Engineer: A loop asparagine, ringed by aromatic side chains from our nanobody, marks the site. It belongs to the target, a molybdopterin-guanine dinucleotide biosynthesis protein B (MobB) domain-containing protein from Thermoplasmata.

Target: MNPTCIGIYGKSNTGKTSLIVDIIKKLSDEEIKVATIKITNKEIGMDREDKDTWKHKTAGAELVVFSSATDTDFLINRKIRTNDILNHIGKFGKYDIIIIEGANEQNIPKIRLGDIKKRQNTIYTYTGDFDEVIKIIKNIIKER

Starting nanobody: EVQLVESGGGLVQAGGSLRLSCVASGIIDSKHFMAWYRQPPGNERDWVATIFGKLKSTADSVKGRFTVSRDNAKNTLYLQMNSLEPEDTATYYCWDYKNNIWGQGTLVTVSS

Backbone model:
């Protein structure tokens, strides 16, 4: 069984993040549970050099977990394949849809922003019709 | 469970047309996300076309020549292939995303 997800891709600065944020707000307002994945080829992480967790990573920890009163962060210090991430997301909660910013080679339904080369399983090219994007996502959720 | 069986492949001259069919043995409907892929001899599978509800999309290499469609009453996905070129020679596969099920494939050979 493949996950209930949608990829959103396009050139840098084409409004991918803004579109995804608007989608999340709309779906969340309707009590639809959303998880997201952002894919980048950049050699960067979200942790900062002045944090204790960075010190744990630098010392050689392969996994660092930060657990606070409000948040839990799992910091895995190696590349995990996107399909493996998708298979494990369900262990953190039940989500109605997974939105993947920057999807490339995955065999998942995708929305394209702009005129970039069409990737496999692109079902829609976004040109500003936000309501159509929401309709597509809701139809994907209904097919789960 | 869903099983997919492709048919309609064969030998055709360049410039010709073929219509491939993919019959599903389980329940499918207009919102099933389905696709056609092809595998040229000695190469990896390449995406050809996708259908989801009323939405249809084709790879750039076949745009304007291939059309995907579905007949829900017959549980059948179609690929209409026009203006065939030798580069279209491949085994064509039907794929159902939700169940991650592939058909066995149907061979299309386009002679020059």

How do they meet?

Analyst: All structures and binding outcomes here are computed, not measured. Numbering runs sequentially along each chain. That asparagine is N121, contacted by the binder's F33, Y37, W47 and T50. In CDR2, F52 and L55 lie against the target's last helix. In CDR3, Y97 sits between the target's N-terminus and its loop around P109.

Engineer: The first step makes the replacements F52M and Y97V. What happens?

Analyst: Predicted binding is greatly reduced. F52 covered target I123, N139 and I140, while Y97 rested against target N2 and the N107 to P109 stretch. The variant cannot be placed reliably. Losing both rings may remove too much surface, but their effects cannot be separated.

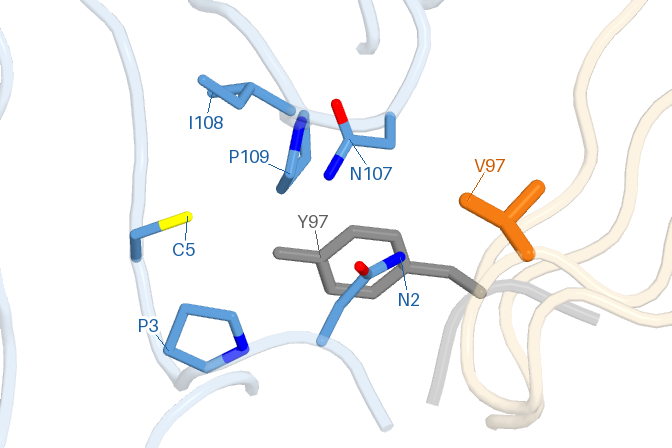
Y97V is shown with the old side chain gray, the new one orange, and target residues including N2, N107 and P109 blue. Throughout, dashed lines are the polar contacts of just the one model drawn; the text follows the consensus of the predictions, so the two can differ.

Engineer: What about F33L and A35Y in CDR1?

Analyst: That ranks far lower than the start. F33 touched target P109, N121 and I123, whereas A35 only grazed N121. No dependable binding arrangement emerges, so crowding by the tyrosine is only a guess.

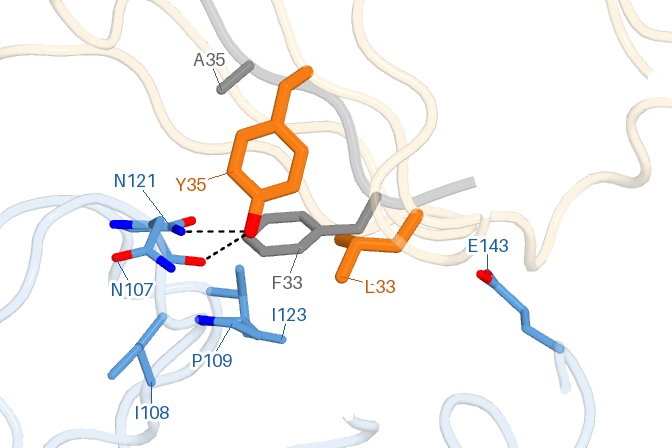
F33L and A35Y appear beside target P109, N121 and I123.

Engineer: And F33Y, L55M and Y97L?

Analyst: A large predicted loss. These alter the side chains meeting target N121, I136 and P109, and the new contacts are too uncertain to explain the result. The start remains the best design so far.

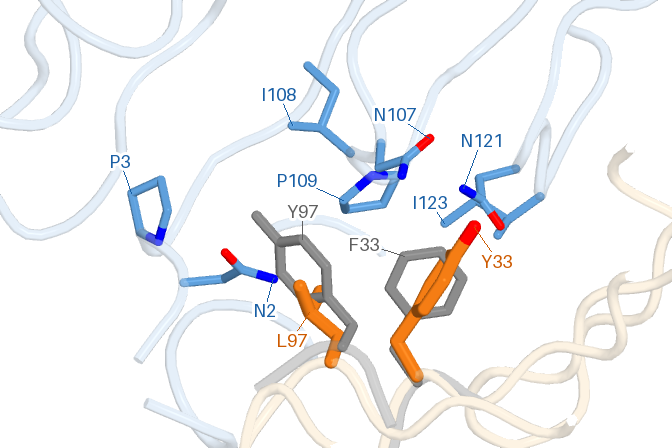
Y97L and F33Y are laid onto the earlier design's pose, near target N2, P109 and N121.

Engineer: How do D29Y, K31R and K54Y fare?

Analyst: Predicted binding is improved. K54 had no stable partner, but Y54 hydrogen-bonds to target E132 and lies against E132 and K135. Tyrosine suits charged helical surfaces, offering a ring for their carbon chains and a hydroxyl for their tips. Binder D29 and K31 sat near like charges, target E143 and K142, while their replacements make no lasting contact, so less repulsion may also help. All three carry forward.

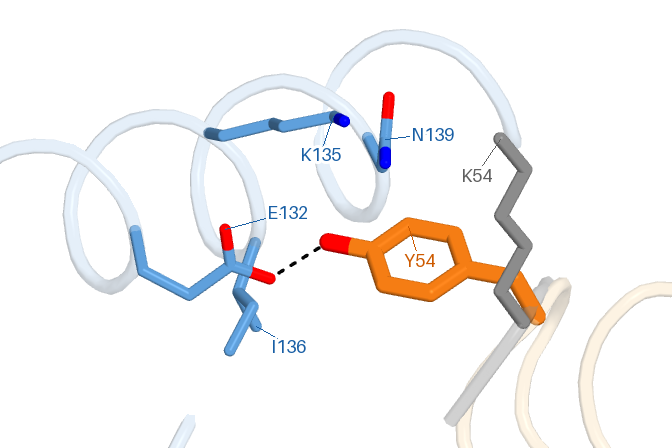
K54Y is shown with target E132, K135 and I136.

Engineer: On that design, what do F33L and Y97W do?

Analyst: They are expected to enhance affinity, and both are kept. W97 retains the tyrosine's contacts with target N2 and P109 and also reaches T4, I140 and E143, suggesting that the larger ring bridges loop and helix. L33 gives up target I108 and N121 but stays on P109, and its backbone hydrogen-bonds to E143. In the framework, Y37 shifts to target Q106, and D46 bonds to target Q120.

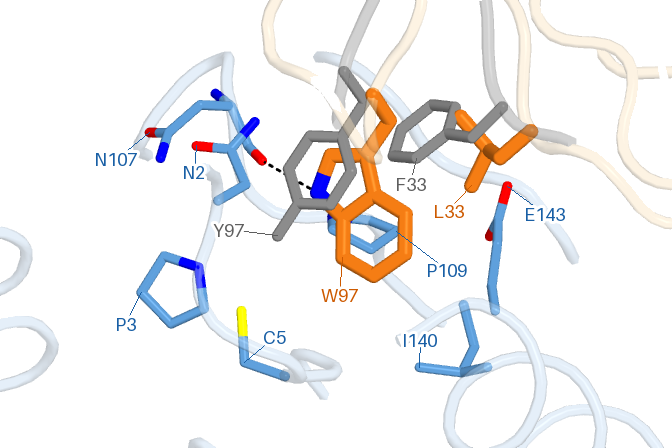
Y97W and F33L appear among target N2, P109, I140 and E143.

Engineer: Next come Y54K, L55N and K98R.

Analyst: Predicted binding is essentially unchanged, so none is retained. K98 touched target E143 and R144; R98 adds a salt bridge to E143 and hydrogen bonds to N2, T4 and I140. K54 pairs with target E132 but sits near the positive K135, and N55 trades target I136 for a hydrogen bond to E132. Gains and losses may cancel.

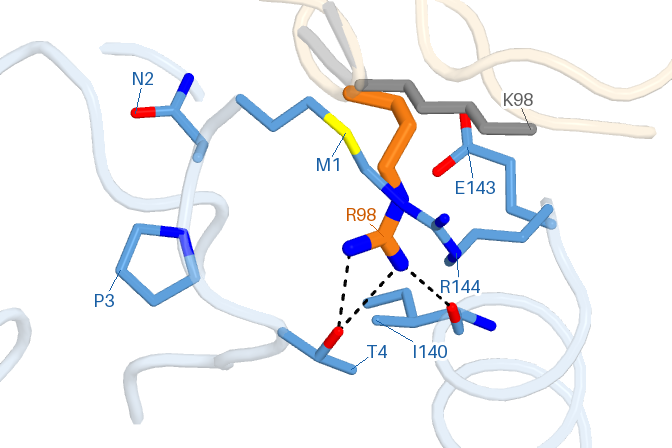
K98R is drawn with target N2, T4, E143 and R144.

Engineer: What of F52Y, L55V and W97I?

Analyst: The variant ranks far below the best design so far. I97 keeps the backbone bond to target N2 but loses tryptophan's reach across P109, I140 and E143. V55 moves from target I136 to I123, which Y52 no longer covers. The shrinkage at 97 is a plausible cause, though not isolated.

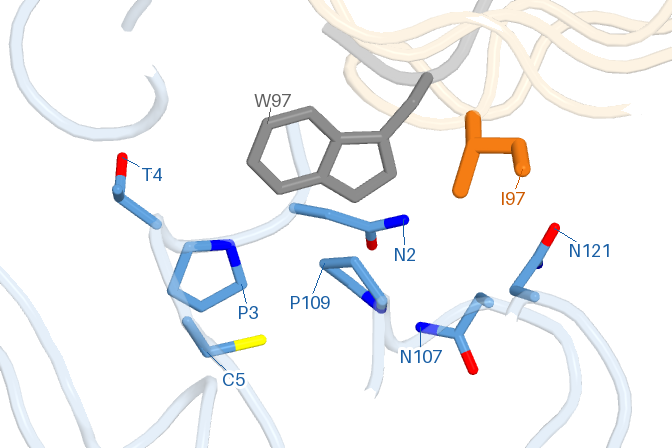
W97I is shown near target N2, N107 and P109.

Engineer: And H32A, S57G and K98R?

Analyst: A predicted gain, and all three join the best design so far. Unlike the lysine, R98 forms a salt bridge with target E143 and hydrogen-bonds to N2 and T4, linking both ends of the target chain. Arginine's broad charged tip suits such shared bonding. A32 and G57 largely give up contact with target E143 and T122, respectively, while binder D60 gains a salt bridge to target K118. The credit belongs to the set.

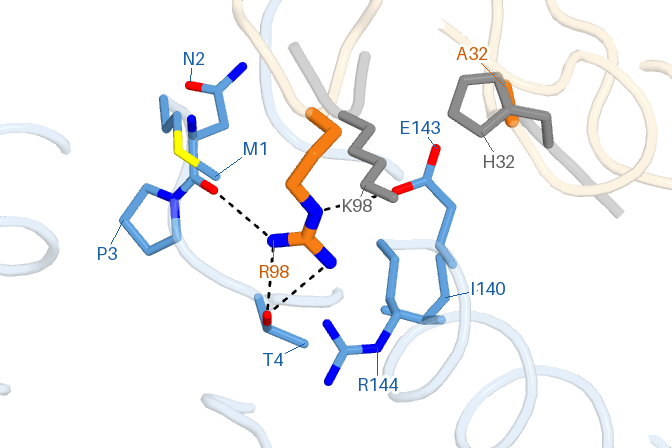
K98R and H32A appear with target N2, T4 and E143.

Engineer: From there, what about R31N, A32S and W97Y?

Analyst: Predicted binding is sharply reduced. Y97 still meets target N2 and P109 but misses I140 and E143, which fits the idea that tryptophan's span matters. N31 moves from target K142 to E143, and S32, like the alanine, hardly engages.

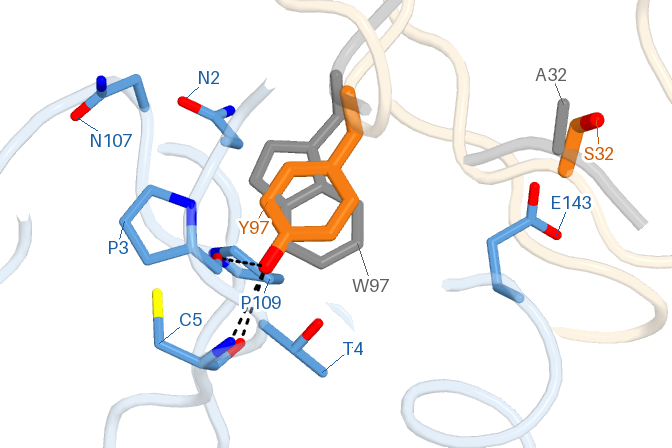
W97Y and A32S are drawn beside target N2, P109 and E143.

Engineer: How does the step with G57L, N99V and N100Y turn out?

Analyst: It ranks much lower. G57 and N99 only brushed target T122 and M1, and N100 rested on target N2. Added bulk might not fit, but without a trustworthy placement the contacts cannot tell us.

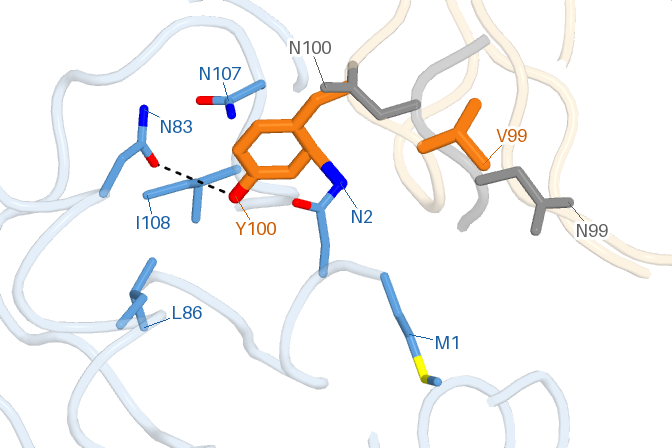
N100Y and N99V are shown with target M1, N2 and N107.

Engineer: Suppose the replacements are R31H, T50S and F52N.

Analyst: They are expected to reduce affinity greatly. F52 covered target N139, I140 and E143, whereas N52 touches only I123. S50 keeps the hydrogen bond to target N121 but, lacking threonine's methyl, loses I123. H31 shifts from target K142 to N139. Less nonpolar cover on the helix is a likely contributor.

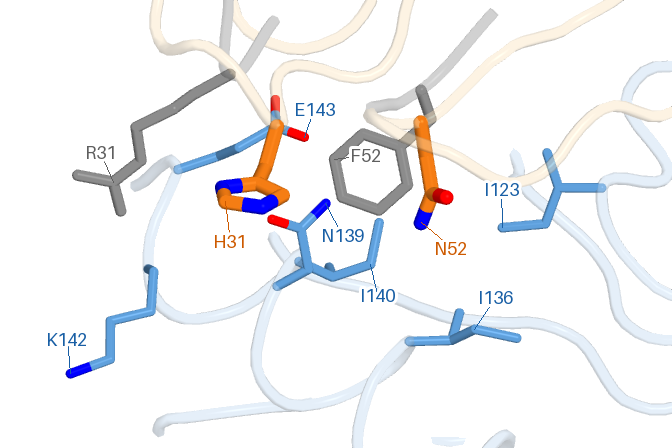
F52N and R31H appear near target I123, N139 and I140.

Engineer: What follows from Y54R, L55A and N100H?

Analyst: A large predicted loss. R54 loses tyrosine's hold on target E132 and brings positive charge near K135, while A55 leaves target I136 for I123. H100 adds a hydrogen bond to target N2, apparently too little to compensate.

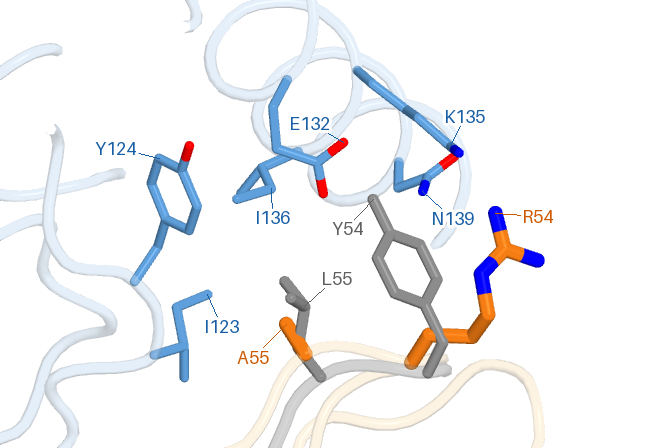
Y54R and L55A are drawn with target E132, K135 and I136.

Engineer: And L55F, R98G and N99D?

Analyst: Predicted binding is much reduced. G98 makes backbone bonds but has no side chain for target T4 or E143. F55 keeps target I136 and adds Y124 and E132, and D99 stays marginal. Losing arginine seems the likeliest cause.

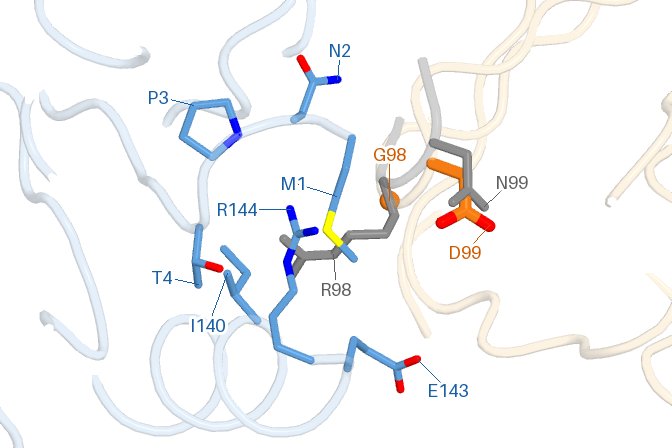
R98G and N99D are shown beside target M1, T4 and E143.

Engineer: What do L33R and G57Q give?

Analyst: A design that ranks far lower, with no reliable arrangement on the target. L33 lay on target P109, a poor partner for a charge, and G57 may leave little room beside target T122. Both explanations are conjecture.

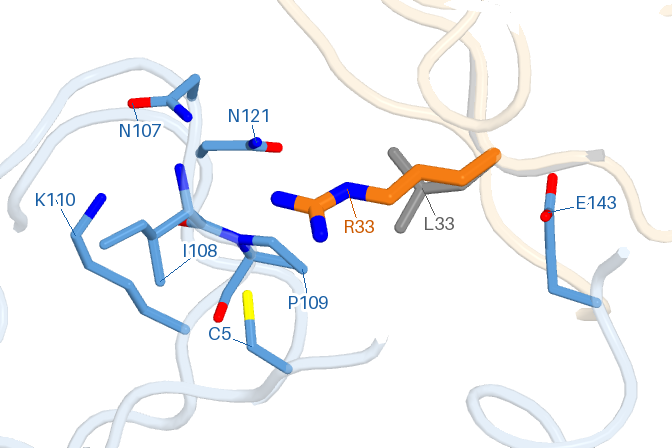
L33R is laid onto the earlier design's pose, near target P109, N121 and E143.

Engineer: How about R31T, W97L and R98S?

Analyst: The predicted loss is large. L97 keeps only the backbone bond to target N2. S98 hydrogen-bonds to target E143 but loses the salt bridge and T4, and T31 leaves target K142. Backbone bonds apparently cannot substitute for the large CDR3 side chains.

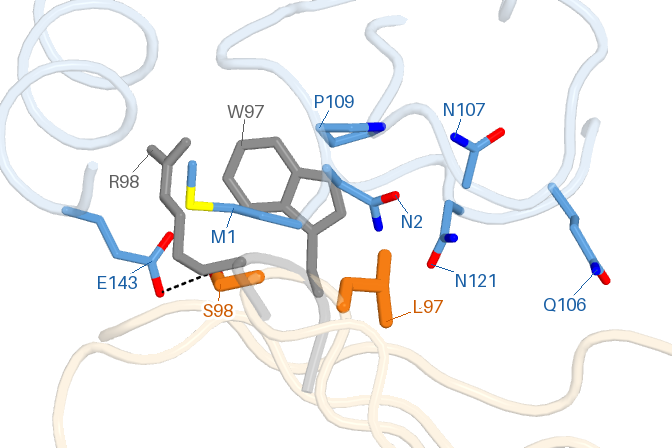
W97L and R98S appear with target N2, P109 and E143.

Engineer: And Y54K with L55N, now that R98 is in place?

Analyst: Predicted binding is reduced. K54 exchanges tyrosine's packing for a salt bridge to target E132, again close to K135. N55 bonds to target E132 and still touches I136, but with a polar side chain. This supports the idea that the pair offset a benefit from R98 earlier.

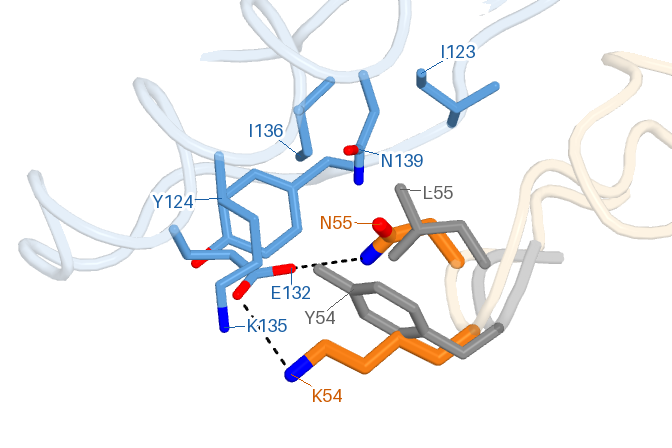
Y54K and L55N are shown near target E132, K135 and I136.

Engineer: Which design is best overall?

Analyst: The one carrying D29Y, K31R, H32A, F33L, K54Y, S57G, Y97W and K98R. It ranks far higher than the start, and its interface is confidently predicted.

Its sequence: EVQLVESGGGLVQAGGSLRLSCVASGIIYSRALMAWYRQPPGNERDWVATIFGYLKGTADSVKGRFTVSRDNAKNTLYLQMNSLEPEDTATYYCWDWRNNIWGQGTLVTVSS

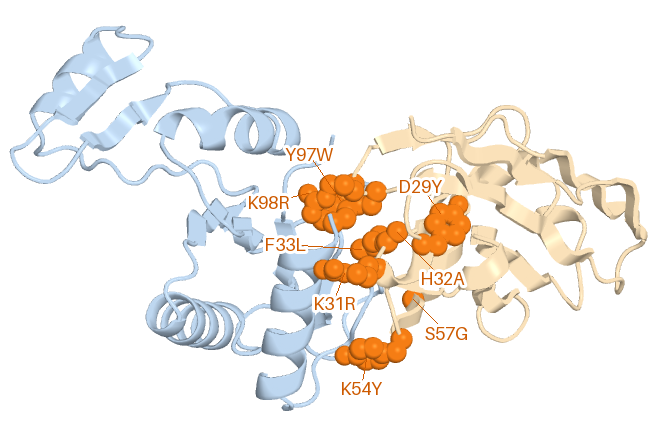
The whole final complex shows the target pale blue and the binder pale orange, with side chains that differ from the start as orange spheres.

Engineer: So what does this target want from a binder?

Analyst: The predictions favor tryptophan at binder position 97, spanning target P109 and I140, and arginine at 98, joining target N2 and T4 to E143. Along the helix, they favor phenylalanine at 52 against target I140, tyrosine at 54 over target E132 and K135, and leucine at 55 on target I136. Binder L33 covers target P109, while binder W47, T50 and D60 hold the target's K118 to I123 loop.

Since replacements came in groups, individual preferences remain inferences. The predictions argue against shrinking 97 or 98, losing the ring at 52, placing positive charge at 33 or 54, and adding bulk at 35 or 57.